# Antibody substitutions against a Kribbella recombinase domain protein

The target is a resolvase/invertase-type recombinase catalytic domain-containing protein from Kribbella.

Target sequence: MNPADDLDEELFDDVTRPLLVGYIRRGLLSTEDEIAELETDMAVFARLEGYSMGYTYVEYSERTSAALEALVASIGNQENVAVVIPSPLHFLSTAGPLNLRQAFEQATGARVHLLAL

Starting antibody Fv, numbered sequentially along each chain: VH: EVQLQQSGAELVKPGASVKLSCKASGYTSSAQRIYWVKQRPGQGPEWIGEIKVGTGKAKFNEKFKSKATLTVDKSSSTAYIQLSSLTSEDSAVYYCSSLIINFSEEGLSSYWGQGTTLTVSS VL: DVVMTQTPKFLLVSAGDRVTITCKASQSVNNNLAWYQQKPGQSPKLLIYYASNRKTGVPDRFTGSGYGTDFTFTISAVQAEDLAVYFCQQDNGYSITFGGGTKLEIK

All structures and outcomes here are predictions from a structural model, plausible but untested by experiment.

## Heavy CDR3 and the target helices

The first variant makes the substitution heavy F103H. Heavy Phe103 rests against target Ser65, Leu68, Glu69 and Leu100, and its backbone hydrogen-bonds to target Thr94. The variant ranks worse, so the starting design remains the incumbent, the best design so far. The model no longer places the antibody with confidence. Histidine is smaller and more polar than phenylalanine, which probably makes it a poorer partner for the leucines.

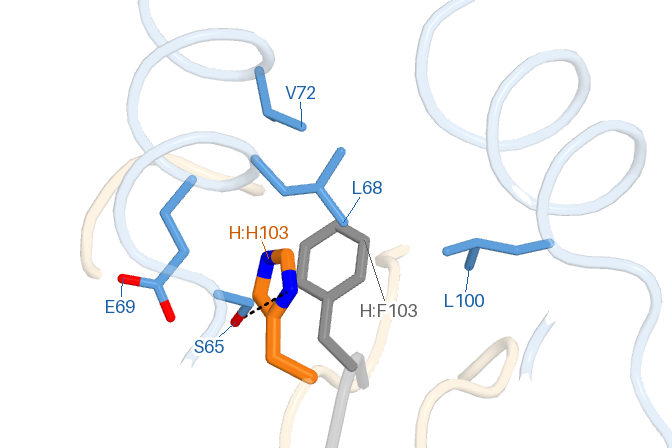
Heavy F103H near target Leu68, Glu69 and Leu100, with the old side chain in gray, the new one in orange and target residues in blue. Each close-up shows one of several predicted models, with close polar atoms joined by dashes; the text follows the consensus of the predictions, so the two can differ.

Next come heavy Y27I, I101R and L108I together. Heavy Tyr27 has no steady contact, heavy Ile101 lies against target Phe104 and Ala107, and heavy Leu108 meets target Ala103. This is a far poorer predicted binder, with no reliable bound arrangement. A charged arginine on a nonpolar helix face is a reasonable suspect, although the other substitutions may contribute.

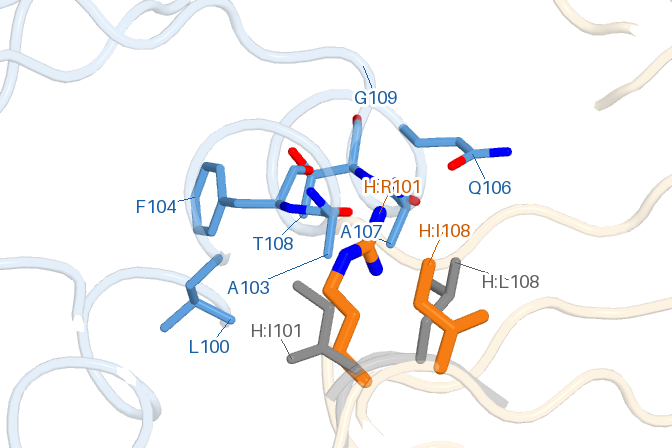
Heavy I101R and L108I, laid onto the earlier design's pose, near target Ala103, Phe104 and Ala107.

Heavy I101E changes only the isoleucine that covers target Phe104 and Ala107. It is predicted to be severely damaging, and the complex again has no dependable geometry. Burying a carboxylate means stripping away its water, and these nonpolar side chains offer nothing in return. With both charges faring badly, the likely lesson is that this position needs a hydrophobic residue.

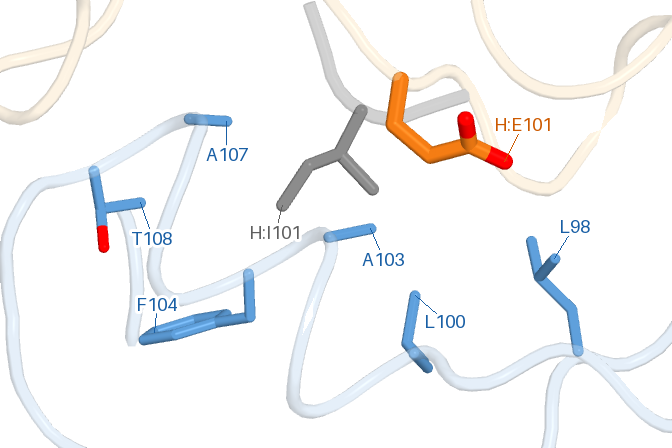
Heavy I101E, laid onto the earlier design's pose, near target Leu100, Phe104 and Ala107.

## Polar contacts around target Gly76 and Gln106

Another variant combines heavy K52F, heavy L99M and light Y50I. Heavy Lys52 hydrogen-bonds to the backbone of target Ile75 and Gln78 and touches Gly76, while heavy Leu99 contacts target Gln106. Light Tyr50 lies over target Gln102 and Ala103, with hydrogen bonds to Gln106 and the Ala103 backbone. The combination ranks far worse and yields no trustworthy placement. Neither phenylalanine nor isoleucine can make side-chain hydrogen bonds, which may explain the drop, but the individual effects cannot be separated.

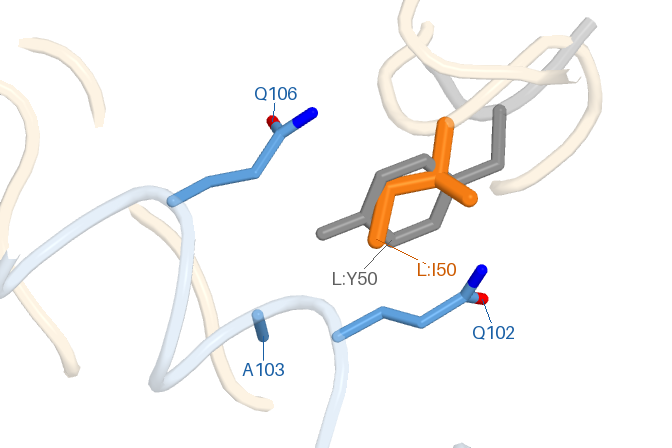
Light Y50I beside target Gln102, Ala103 and Gln106.

Heavy S30T, R33S and L108V follow. Heavy Ser30 hydrogen-bonds to the target Ala73 backbone and touches Gly76. Heavy Arg33 bonds to the backbone of target Gln106 and Ala107 and leans on Thr108, and heavy Leu108 meets target Ala103. The set is predicted to be tolerated, ranking about level with the incumbent, and is not kept.

Heavy Thr30 only grazes target Val72, and heavy Ser33 and Val108 have no steady partners. The antibody shifts, so that heavy Ile101 trades target Phe104 for Gln106 and heavy Phe103 trades target Ser65 for Ala103, among other changes. Rearrangement may offset the losses, which suggests that the original side chains are not indispensable.

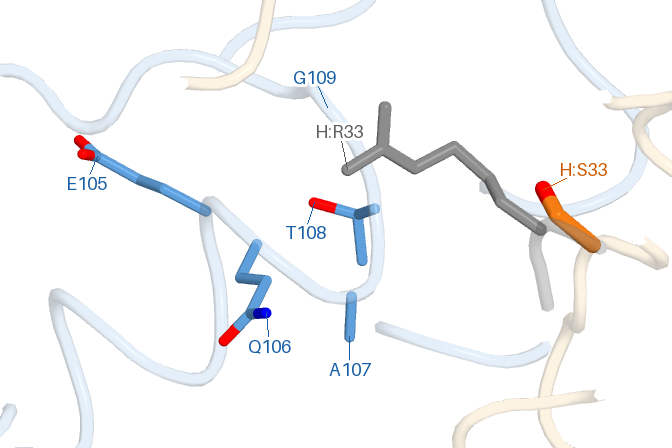
Heavy R33S beside target Gln106, Ala107 and Thr108.

Heavy G54H replaces a CDR2 glycine that brushes target Gly76 and Asn77. The result is a poorer predicted binder whose position on the target is uncertain. There may be too little room for a ring, or the loop may need a backbone shape that glycine adopts most easily.

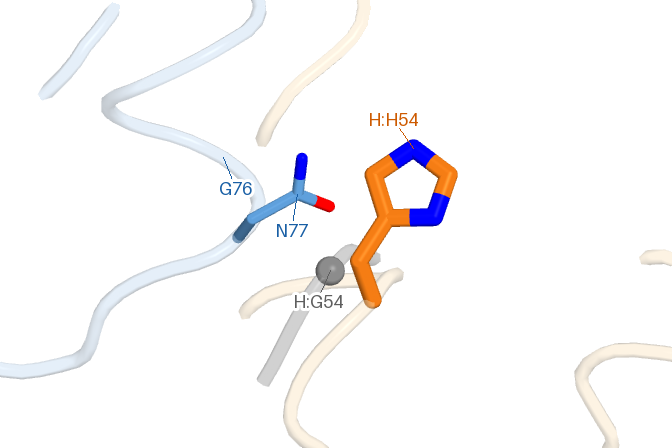
Heavy G54H next to target Gly76 and Asn77.

## The heavy loops and their light-chain neighbors

Heavy R33F is paired with heavy E106Y. Heavy Arg33 has its backbone partners at target Gln106 and Ala107 and its contact with Thr108, whereas heavy Glu106 scarcely reaches target Leu98. The pair ranks better and becomes the incumbent.

Heavy Phe33 sits against target Thr108 and Gly109 at the end of a helix, and heavy Tyr106 spreads over target Leu92, Ser93 and Leu100. Heavy Gln32 gains a hydrogen bond to the target Val72 backbone and a contact with Thr108. Meanwhile, heavy Ser30 leaves target Gly76, and light Asp91 loses its bond to target Gln106. The added aromatic packing plausibly outweighs the lost hydrogen bonds, though neither ring can be credited alone.

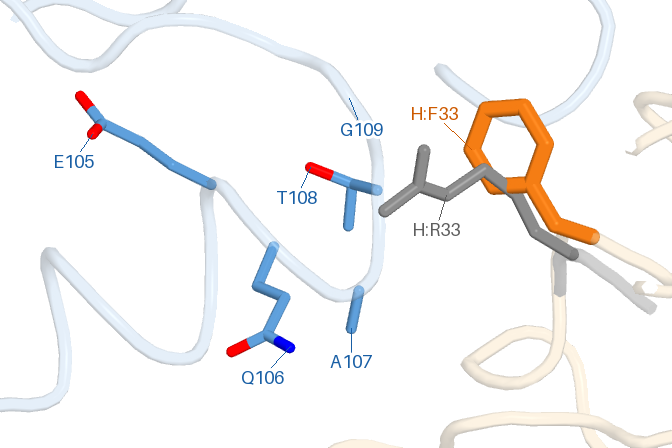
Heavy R33F beside target Ala107, Thr108 and Gly109.

On that background come heavy T55R, light N32E and light Y49F. Heavy Thr55 contacts target Asn77, Gln78 and Glu79, light Asn32 hydrogen-bonds to target Gln102, and the light framework residue Tyr49 skims target Leu98. Together they are predicted to be damaging and are dropped. No clear binding mode emerges. An arginine near target Glu79 looks attractive on paper, but its bulk may not fit, or the light-chain changes may cost more than it offers.

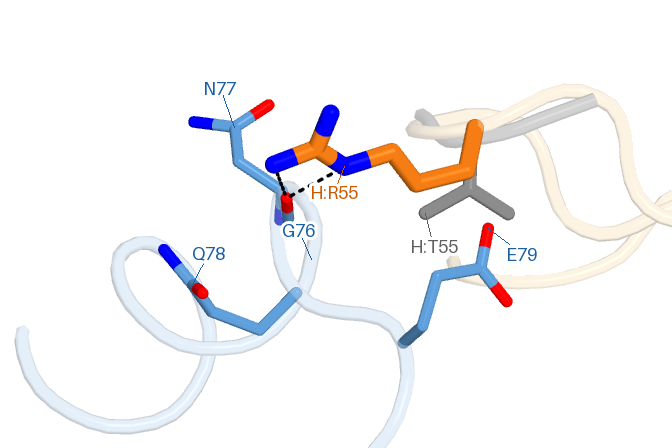
Heavy T55R near target Asn77, Gln78 and Glu79.

Heavy Q32Y replaces the glutamine that bonds to the target Val72 backbone and lies against Val72 and Thr108. This variant is a better predicted binder and is carried forward. The tyrosine itself makes only glancing contact with target Ala107. However, heavy Ala31 and Phe103 now both reach target Val72, and heavy Lys52 exchanges its contacts with target Ile75 and Gly76 for a bond to the Thr108 backbone. The benefit therefore seems indirect, perhaps arising from how the loops settle around target Val72.

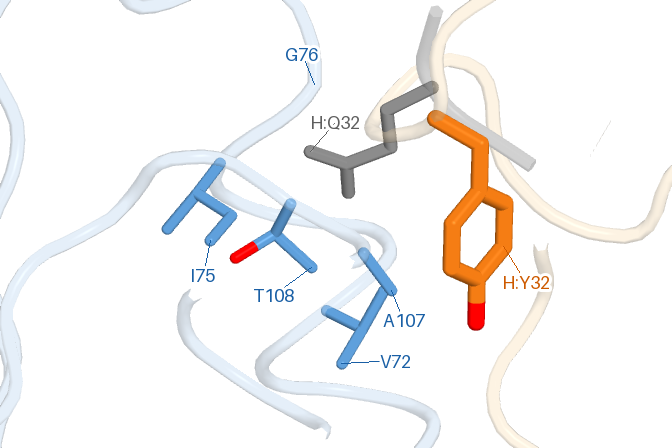
Heavy Q32Y among target Val72, Ala107 and Thr108.

The next variant carries heavy T28I, S29F and I100V. Of the original residues, only heavy Ser29 has a steady contact, with target Ala73. The trio is predicted to be advantageous and joins the incumbent.

Heavy Ile28 takes over the contact with target Ala73, while heavy Phe29 and Val100 have no lasting contact. Heavy Tyr32 gains target Val72, and heavy Tyr106 gains target Phe91. Heavy Lys52 loses its bond to target Thr108, and heavy Thr55 leaves target Asn77. The loops may be reshaped in favor of nonpolar packing, but which substitution matters is unresolved.

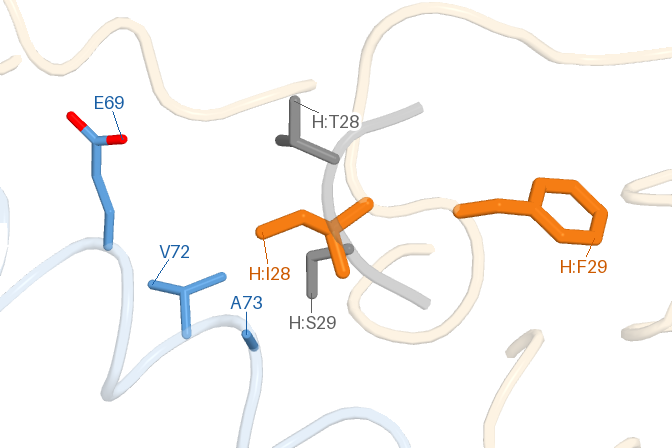
Heavy T28I and S29F near target Glu69, Val72 and Ala73.

Heavy V53T alters a CDR2 residue with no steady target partner. The ranking is essentially unchanged, and the incumbent keeps valine. Threonine also stays off the target, although heavy Lys52 regains its bond to the target Thr108 backbone. A replacement of similar shape outside the contact surface probably disturbs little.

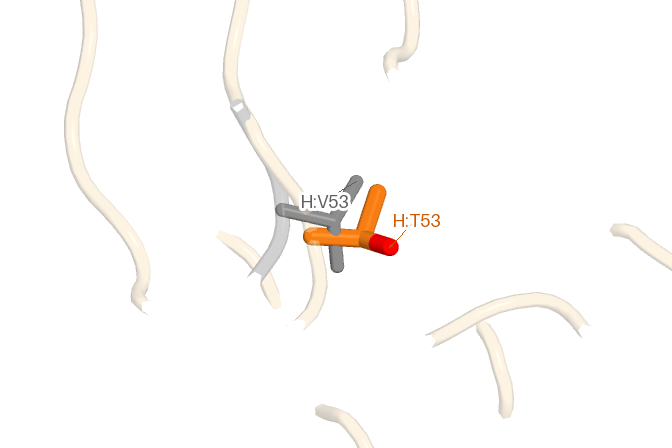
Heavy V53T, with no target residue close enough to be drawn.

Heavy G107E and light N31S are tried together. Heavy Gly107 lightly touches target Leu98 and Leu100, and light Asn31 hydrogen-bonds to target Gln102. This variant ranks worse and is set aside. Heavy Glu107 merely grazes target Leu98, light Ser31 does not keep the hydrogen bond, and light Tyr50 loses its packing against target Ala103. The cost could come from the eroded light-chain contacts, from placing a charge beside leucines, or from both.

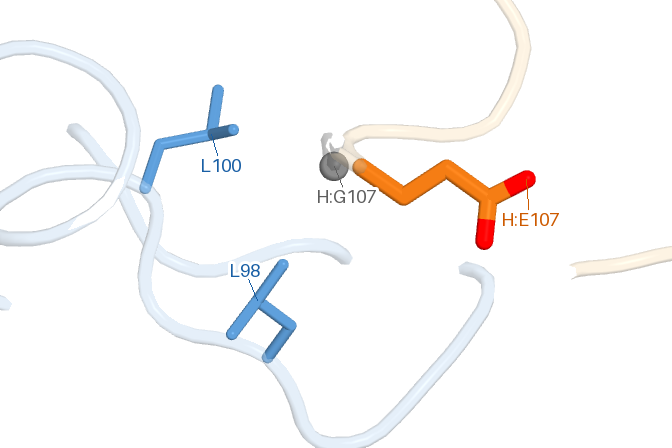
Heavy G107E beside target Leu98 and Leu100.

## Heavy CDR1 beside target Val72

Heavy A31S, heavy N102D and light Y94R make up the next variant. Heavy Ala31 rests on target Val72, while heavy Asn102 and light Tyr94 have no stable contacts. A better predicted binder results, and all three substitutions are retained.

Heavy Ser31 preserves the packing and adds hydrogen bonds to the backbone of target Val72 and Gly76. Heavy Asp102 and light Arg94 have no steady partners on the target. The small serine hydroxyl is the most visible explanation, but indirect effects of the new charges cannot be excluded.

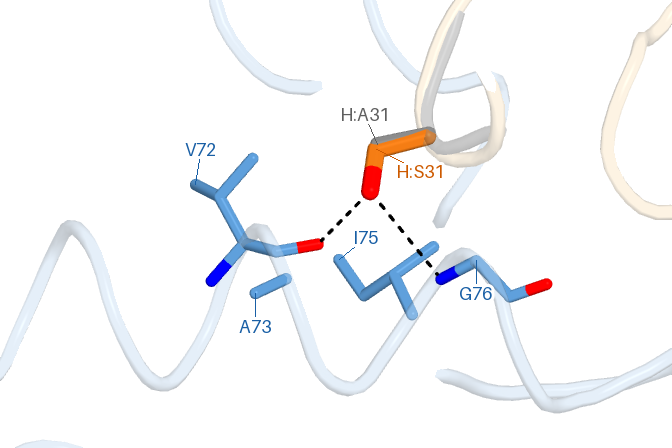
Heavy A31S beside target Val72, Ala73, Ile75 and Gly76.

Heavy S31F then replaces that serine, with its packing on target Val72 and its bonds to the Val72 and Gly76 backbone. The variant ranks far worse, so serine stays. Phenylalanine still touches target Val72, but the hydrogen bonds disappear, heavy Ser30 loses target Gly76, and heavy Tyr32 loses target Val72. Since both alanine and serine fit here, the ring probably crowds its neighbors off the helix in addition to removing the hydroxyl.

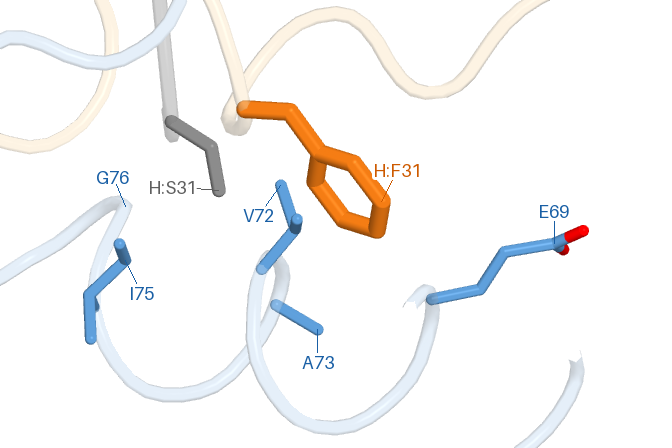
Heavy S31F near target Glu69, Val72 and Gly76.

## The whole interface

The best design overall carries heavy T28I, S29F, A31S, Q32Y, R33F, I100V, N102D and E106Y, plus light Y94R. It is a far better predicted binder than the starting antibody, and its interface is modelled with confidence.

Final sequence: VH: EVQLQQSGAELVKPGASVKLSCKASGYIFSSYFIYWVKQRPGQGPEWIGEIKVGTGKAKFNEKFKSKATLTVDKSSSTAYIQLSSLTSEDSAVYYCSSLVIDFSEYGLSSYWGQGTTLTVSS VL: DVVMTQTPKFLLVSAGDRVTITCKASQSVNNNLAWYQQKPGQSPKLLIYYASNRKTGVPDRFTGSGYGTDFTFTISAVQAEDLAVYFCQQDNGRSITFGGGTKLEIK

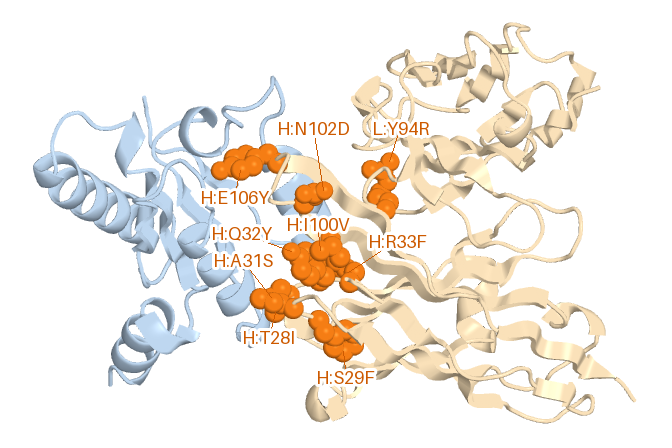
The final complex, with the target in pale blue, the antibody in pale orange and side chains that differ from the start as orange spheres.

The predictions favor hydrophobic and aromatic contacts from heavy CDR3. Heavy Ile101 covers target Phe104 and Ala107, and heavy Phe103 covers the patch around target Leu68 and Val72. Single substitutions support both choices. Heavy Tyr106 extends the interface to target Phe91, Leu92, Ser93 and Leu100, although its benefit is seen only together with heavy Phe33.

In heavy CDR1, the favored pattern is a small hydrogen-bonding residue at 31, tyrosine at 32 against target Val72 and Ala107, and phenylalanine at 33 over target Ala107 to Gly109. The light chain supplies the polar side: Asn31, Asn32, Tyr50 and Asp91 hydrogen-bond around target Gln102 and Gln106. Every variant that changes light 31, 32 or 50 ranks worse, though always with other substitutions present.

The predictions argue against charge at heavy 101, histidine at heavy 103, and bulky rings at heavy 31 or 54. Overall, they favor an antibody that covers the target's nonpolar patches, stays small near target Gly76 and preserves the light chain's hydrogen bonds to the target glutamines.